Scientist: Before any edits, what surface of the target does this antibody cover? Here are the sequences, with residues numbered straight along each chain.

Target: MIRQRVIRLGDKLSRGGSVTQASGALFGGIPVVLAGDQALCAIHGPTVVTEGYPGWIMNGRLVAVEQCHTQCGCSLISSLADAGVC

Starting antibody: VH: QVQLVQSGAEVKKPGASVKVSCKASGYTFTGYIISWVRQAPGQGIEWMGWIIPRYDMTNYAQKVQGRVTMTTDRSTSTAYMDLRSLRSDDTAVYYCARGPFDEESFFFDGGSGDVWGQGTTVTVSS VL: DVVMTQSPLSLPVTLGQPASISCRSSQSLLYKDDGTYLNWFQQRPGQSPRRLIYKVSNRDSGVPDRFSGSGSGTDFTLKISRVEAEDVGFYYCMQNLHDPFTFGGGTKVEIK

Predicted complex (target, then binder):
């Protein structure tokens, strides 16, 4: 079964770096990332989150989840299992 | 047995508010999401939003954003839907329904409705 | 909003014969490699909706095997292999991929 963990502030990009802006509400104490939020890729430099889960709109923007991409083509990696939020 | 039991019918005037309750039993309340839908007389079904009881996180349909508040009381396993500034076209049967939520992985796919409440008729008339 | 279009709107059927209900979405309901988010509901007069099928073809617990779902992308079908008297009512398709989640307009199944 495929799962849809949300992306939060500081979550990593597949090629290194992290999401540097999170405009969403708190989820387990950390704000969630929305499409359009900024990230810093270790390879490509400044970039933006371009995708989100179409089933959750927050402040007019899609909530970013695992395997969503940035403009530079990297994918997002959720820290939810590692954050101890559960 | 899994059950969602809703509060009784309401008659309201335009401009008032209504709060419908949905009491869950027979399952772990925080292991599922709660969706709210409504059905006006002789019409189709309209999704209003969902709430994740474990986190009190909500997602509201844009058409009702600003007028609706969904909450839960985990100690009584009860979900609530509060609709404000009522209009005559808010007359409908309101349903709560539960859907899958995997709290260990924070997986959810948005509210599907495998178990439904019996419905609450809300009539808005002057 | 994703528009869910059902046909036919009214479906008179003969007991014991097959019935087929079509649903078309205005956008694809496939999400990456996770699956297709199309559901079918039954509603008898005066009752709550009851989910029959989720993710296109998965029957809920307690749903008779005469109900089956199929389809992909934007075109979906609910089939009843042999209609029984208890199958009378309204049937709705519903998508839960795109916010806002939307229902089809419904198909009334009745015995002729």
């Amino acid at each position: 079964m495929i799962r849809q963990r949300v992306i939060r502030l500081g979550d990593k990009l597949s090629r290194g770096g992290s999401v540097t802006q999170a405009s969403g509400a708190l989820f387990g104490g950390i704000p969630v990332v929305l499409a359009g939020d900024q990230a810093l890729c270790a390879i490509h430099g400044p970039t933006v989150v371009t995708e989100g889960y179409p089933g959750w709109i927050m402040n007019g923007r899609l909530v970013a989840v695992e395997q969503c991409h940035t403009q530079c083509g990297c994918s997002l990696i959720s820290s939810l299992a590692d954050a101890g939020v559960c | 047995q899994v059950q969602l039991v809703q509060s009784g019918a309401e008659v309201k005037k335009p401009g008032a508010s209504v709060k419908v309750s949905c009491k869950a039993s027979g399952y772990t309340f925080t292991g599922y999401i709660i969706s709210w839908v409504r059905q006006a007389p002789g019409q189709g079904i309209e999704w209003m939003g969902w709430i994740i009881p474990r986190y009190d996180m909500t997602n509201y349909a844009q058409k009702v954003q600003g007028r609706v508040t969904m909450t839960t009381d985990r100690s009584t396993s009860t979900a609530y839907m509060d609709l404000r500034s009522l209009r005559s076209d808010d007359t409908a049967v309101y349903y709560c329904a539960r859907g899958p939520f995997d709290e260990e992985s924070f997986f959810f796919d948005g509210g599907s409705g495998d178990v439904w409440g019996q419905g609450t008729t809300v009539t808005v008339s002057s | 909003d994703v528009v869910m279009t059902q046909s036919p709107l009214s479906l008179p059927v003969t007991l014991g014969q097959p019935a087929s209900i079509s649903c078309r979405s205005s956008q694809s309901l496939l999400y990456k490699d996770d699956g297709t988010y199309l559901n079918w509901f039954q509603q008898r007069p005066g009752q709550s909706p009851r989910r029959l099928i989720y993710k296109v073809s998965n029957r809920d617990s307690g749903v008779p095997d005469r109900f089956s779902g199929s389809g992909s992308g934007t075109d979906f079908t609910l089939k009843i292999s042999r209609v029984e008297a208890e199958d009378v009512g309204f049937y709705y398709c519903m998508q839960n991929l795109h916010d806002p989640f939307t229902f089809g307009g419904g198909t009334k199944v009745e015995i002729k």

Colleague: The target is a PAAR repeat-containing protein from Mangrovibacter. The antibody sits over its loop from E51 to I57, where Y53, P54 and W56 offer rings and nonpolar surface, and over nearby F27. The start of the target chain, around I2 and R3, lies at the edge. The heavy chain mostly covers F27 and W56, and the light chain grips the loop from E51 to I57. Bear in mind that both the structures and the binding changes come from computation; nobody has measured them.

Scientist: The first round pairs H:W50H with H:R54F, both in CDR-H2. What's the predicted binding verdict?

Colleague: In the start, H:W50 lies against target W56, while H:R54 has no lasting contact with the target. The verdict is unfavorable: much weaker predicted binding, so the start remains the best design so far. The model settles on no reliable placement for either new side chain. Histidine is smaller and more polar than tryptophan, which probably costs cover over W56, but the pair can't be split here.

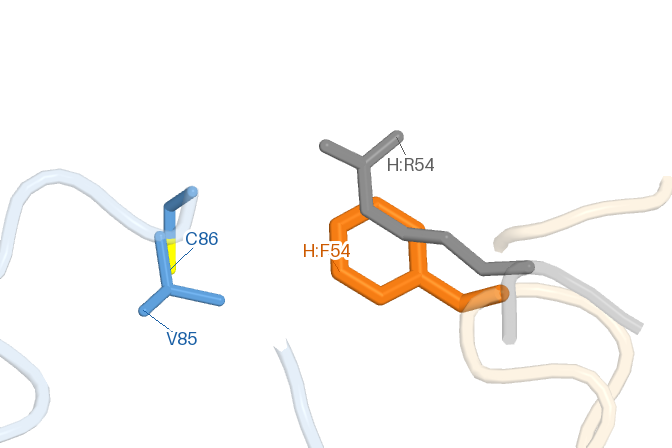
H:R54F laid onto the earlier design's pose, with the old side chain gray, the new one orange and target residues V85 and C86 blue. The close-ups each come from a single predicted structure, whose polar contacts are dashed; the description keeps to bonds found in a majority of the models.

Scientist: Next is L:D34E, in CDR-L1. Does predicted binding to the target go down?

Colleague: L:D34 rests against target I2. No, predicted binding stays about level, and the start is kept. L:E34 still rests against I2, though H:S105 loses its contact with target R3. The two acids carry the same charge and differ only in length, which may be why so little changes.

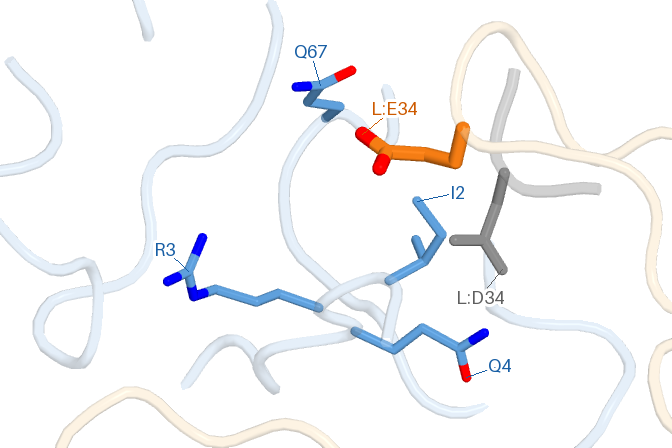
L:D34E beside target residues I2, R3, Q4 and Q67.

Scientist: This round has H:W50I alone, so W56 is the neighbor again. Should I expect a boost?

Colleague: No, expect a decline; the prediction is weaker binding, and the start holds its place. The modelled position of H:I50 can't be trusted, so its contacts stay unknown. Isoleucine is nonpolar but smaller than tryptophan and has no ring, so the likely loss is broad aromatic cover on target W56.

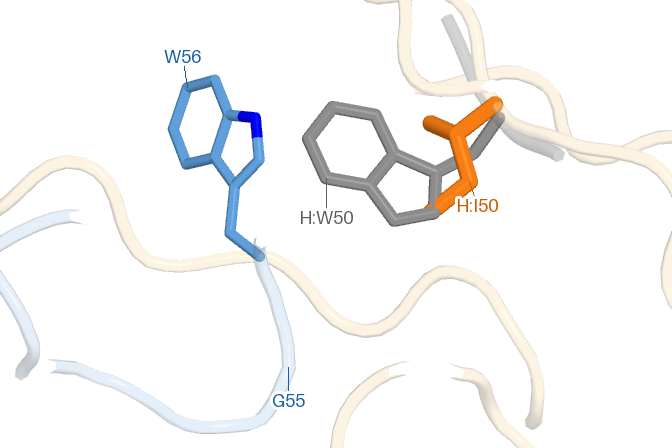
H:W50I laid onto the earlier design's pose, near target residues G55 and W56.

Scientist: Now H:Y55D comes together with L:Y31T. Can you summarise the predicted binding consequence?

Colleague: H:Y55 packs against target F27, and L:Y31 against target Y53 and P54. The consequence is greatly reduced predicted binding, and the best design so far is unchanged. Neither new residue gets a dependable pose. Both edits swap an aromatic ring for a small polar side chain, probably a poor match for nonpolar surface, but the round doesn't show which one hurts more.

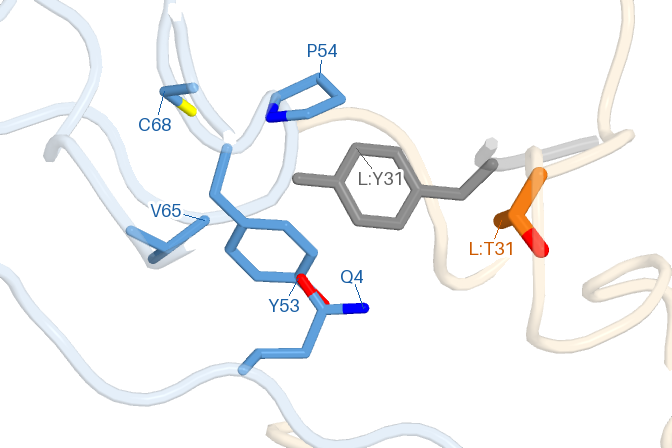
L:Y31T laid onto the earlier design's pose, near target residues Q4, Y53, P54, V65 and C68.

Scientist: H:D109M is next, in CDR-H3. Is predicted binding up, down, or flat?

Colleague: H:D109 makes no steady contact with the target. Flat, as far as the model can tell, so the start carries on. H:M109 makes no steady contact either. A side chain that stays off the target probably has little to win or lose there, whether charged or nonpolar.

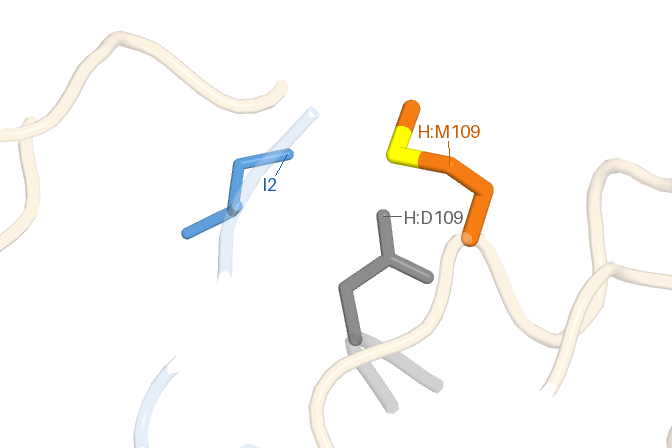
H:D109M, with the old binder laid onto the new pose, near target residue I2.

Scientist: This round joins H:N59D and L:L97N. Is the antibody predicted to bind better or worse?

Colleague: The side chain of H:N59 hydrogen-bonds to the backbone of target G55 and packs on W56. L:L97 packs on target P54 and pairs backbone to backbone with G55. Worse, and by a wide margin in the prediction, so the start stays. Neither new residue is placed with confidence. One edit adds a negative charge and the other puts a polar group against P54, and either may be to blame; this round can't separate their shares.

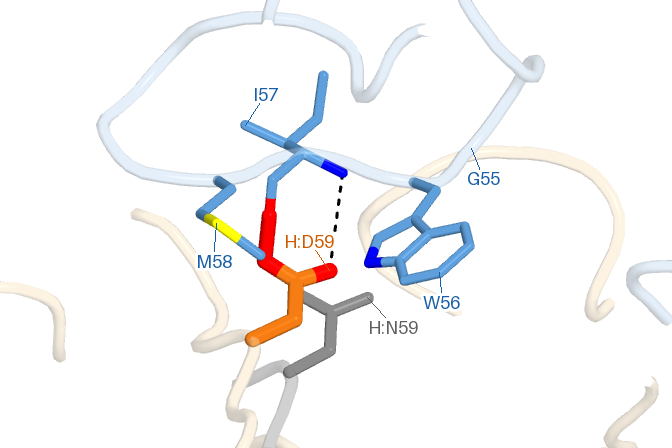
H:N59D near target residues G55, W56, I57 and M58.

Scientist: Then H:N59M on its own, at that same contact with G55 and W56. What's the predicted verdict?

Colleague: Unfavorable: weaker predicted binding, and no change to the best design so far. The pose of H:M59 is too uncertain to read. Methionine is nonpolar and can't replace the hydrogen bond made by asparagine's side chain, which is a plausible reason for the drop.

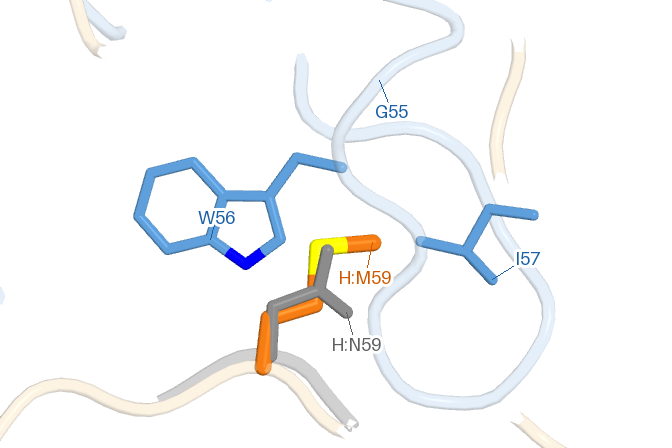
H:N59M laid onto the earlier design's pose, near target residues G55, W56 and I57.

Scientist: Back to L:D34, which rests on target I2, now with L:D34V. Does predicted binding go down?

Colleague: No, it holds about level in the prediction, so the start is still the one to build on. L:V34 keeps the I2 contact. Elsewhere, H:F101 now touches target F27 and L:K32 reaches Q67, yet these additions bring no predicted gain, and the contacts don't say why. Since glutamate made no real difference here either, the charge at this position seems to matter little.

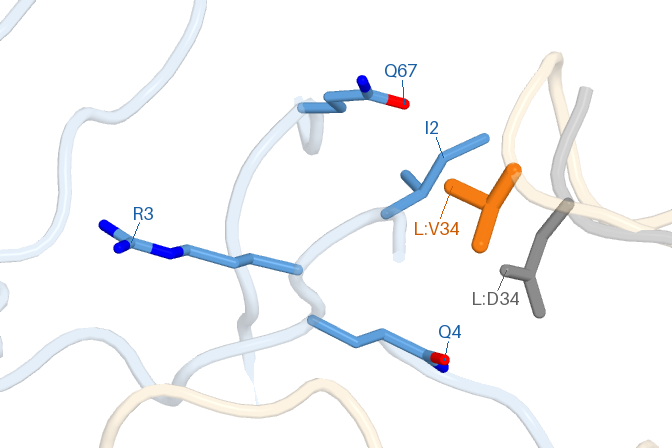
L:D34V beside target residues I2, R3, Q4 and Q67.

Scientist: L:Y31L and L:K32N come as a pair. Should I expect this to boost binding?

Colleague: L:Y31 covers target Y53 and P54, and L:K32 forms a salt bridge with target E51. No, expect a steep decline in predicted binding; the start is retained. The model gives no trustworthy position for either replacement. Leucine has no aromatic ring, and asparagine has no charge to offer E51. Either loss could matter, and the pair leaves them tangled.

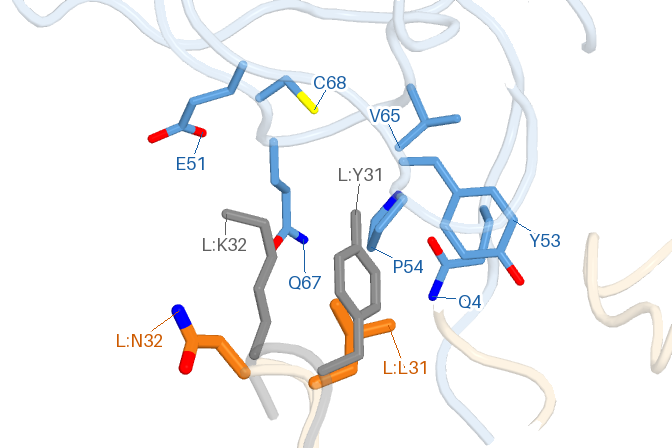
L:Y31L and L:K32N laid onto the earlier design's pose, near target residues Q4, E51, Y53, P54, V65, Q67 and C68.

Scientist: Now L:D99E, in CDR-L3. How would you summarise its predicted effect?

Colleague: L:D99 pairs backbone to backbone with target P54, packs on G55 and I57, and hydrogen-bonds through its side chain to the backbone of I57. The effect is reduced predicted binding, so the start remains. L:E99 has no reliable pose. It keeps the charge but is longer, and may not fit where aspartate does.

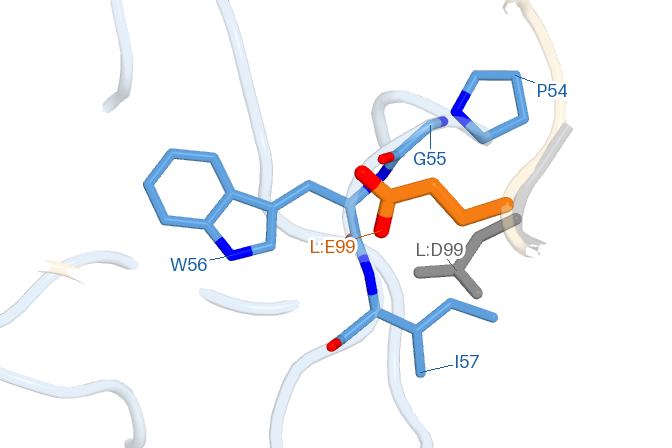
L:D99E laid onto the earlier design's pose, near target residues P54, G55, W56 and I57.

Scientist: H:R54V is by itself this time. Is predicted binding up, down, or flat?

Colleague: H:R54 has no steady target contact to lose. Flat, by the prediction, and the best design so far stays put. H:V54 finds no steady contact either, so giving up arginine's charge and length appears to cost nothing here.

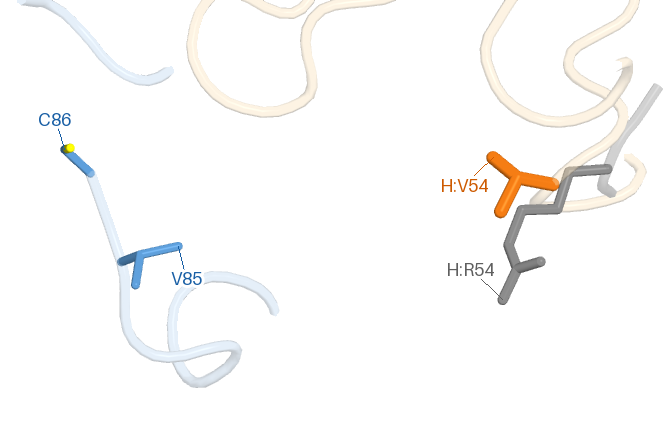
H:R54V near target residues V85 and C86.

Scientist: And H:N59D alone, where asparagine bonds to the backbone of G55 and packs on W56. Is the prediction better or worse?

Colleague: Worse, and by a lot in the prediction; the start is kept. The model can't place H:D59 with confidence. Aspartate is close to asparagine in size, so the added negative charge is the likely problem. This edit alone is predicted to be very damaging, so the earlier pair with L:L97N tells us little about L:L97.

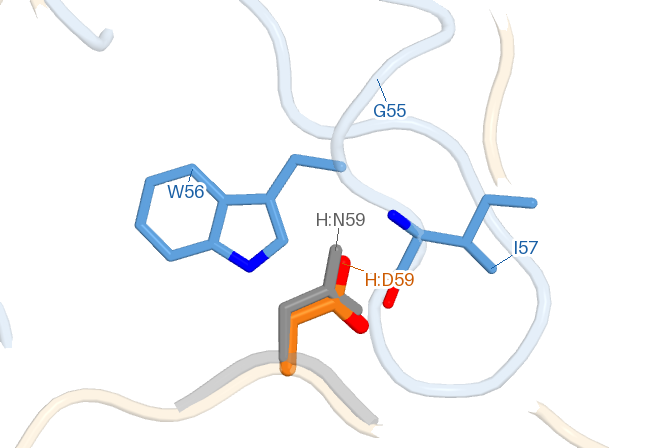
H:N59D laid onto the earlier design's pose, near target residues G55, W56 and I57.

Scientist: This round puts L:Y31W and L:H98Y together. What's the predicted binding verdict?

Colleague: L:Y31 packs on target Y53 and P54, and L:H98 on P54. Favorable: stronger predicted binding, so both edits are carried forward as the new best design so far. L:W31 now touches target G52, Y53, P54, V65 and C68, while L:Y98 keeps P54. H:I52 also gains W56, though H:S105 and L:D34 lose their contacts with R3 and I2. The larger ring at L:31 probably covers more nonpolar surface, but L:H98Y may contribute too.

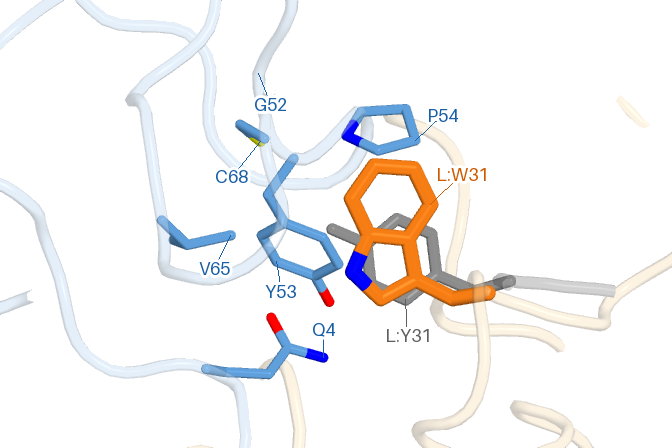
L:Y31W near target residues Q4, G52, Y53, P54, V65 and C68.

Scientist: On top of those two comes L:D99I. Does predicted binding go down?

Colleague: In this design L:D99 pairs with the backbone of P54 and packs on G55 and I57. No, it goes up instead, and by a large predicted step, so L:D99I is carried forward too. L:I99 keeps all those contacts. H:N59 now packs on I57 and bonds to its backbone, while H:Y55 drops a hydrogen bond to the backbone of G28. A nonpolar side chain probably suits I57 better than a charged one, which also fits the poor result for L:D99E.

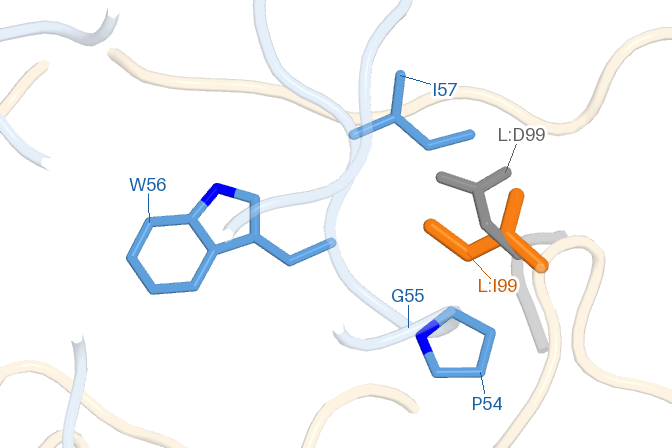
L:D99I near target residues P54, G55, W56 and I57.

Scientist: Now H:F101I with L:D33T. Should I expect a boost?

Colleague: H:F101 only grazes target F27, whereas L:D33 hydrogen-bonds to Q67 through both backbone and side chain and packs on it. No, expect a decline: predicted binding is weaker, and the design with L:D99I stays the best. L:T33 keeps both hydrogen bonds but not the packing, and H:I101 has no steady contact. H:S105 also loses its hydrogen bonds to the backbone of Q4 and V6, which may explain part of the drop. The blame can't be divided between the two edits.

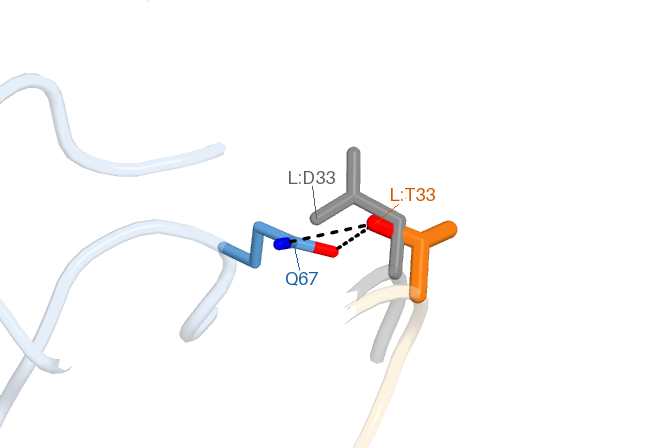
L:D33T near target residue Q67.

Scientist: So where does that leave the design?

Colleague: The overall best carries L:Y31W, L:H98Y and L:D99I, and its predicted binding is far stronger than the start's.

Final antibody: VH: QVQLVQSGAEVKKPGASVKVSCKASGYTFTGYIISWVRQAPGQGIEWMGWIIPRYDMTNYAQKVQGRVTMTTDRSTSTAYMDLRSLRSDDTAVYYCARGPFDEESFFFDGGSGDVWGQGTTVTVSS VL: DVVMTQSPLSLPVTLGQPASISCRSSQSLLWKDDGTYLNWFQQRPGQSPRRLIYKVSNRDSGVPDRFSGSGSGTDFTLKISRVEAEDVGFYYCMQNLYIPFTFGGGTKVEIK

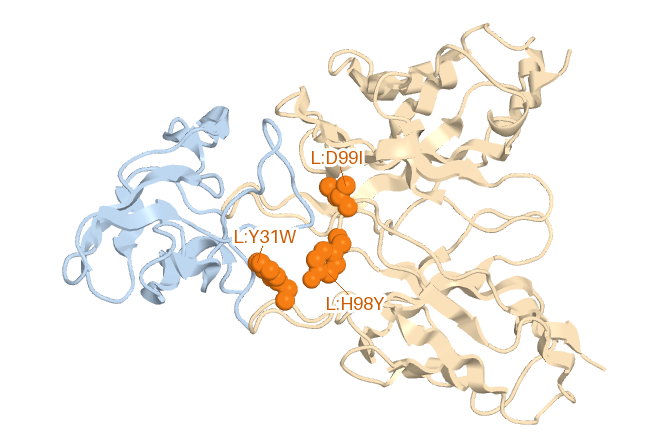
The whole final complex, with the target pale blue, the antibody pale orange and the side chains that differ from the start shown as orange spheres.

Scientist: What does this target want from a binder, then?

Colleague: The predictions favor nonpolar and aromatic cover over the loop from Y53 to I57, with a few well-placed polar contacts. H:50 wants tryptophan against W56; isoleucine alone is predicted to weaken binding. H:59 wants asparagine, since both a charged and a nonpolar replacement are predicted to do worse. L:99 favors nonpolar isoleucine beside I57 over either acid. A large aromatic at L:31 looks good, with tyrosine or tryptophan ahead of threonine or leucine, but every edit there came with a partner. The same doubt covers tyrosine at L:98, the ring at H:55, and L:K32 with its salt bridge to E51. I'd leave H:F101 and L:D33 as they are, though only the pair was tested. H:54, H:109 and L:34 tolerate the single changes tried, so they seem to offer little to gain. Above all, avoid putting an acid at H:59 or trimming the aromatic cover on W56.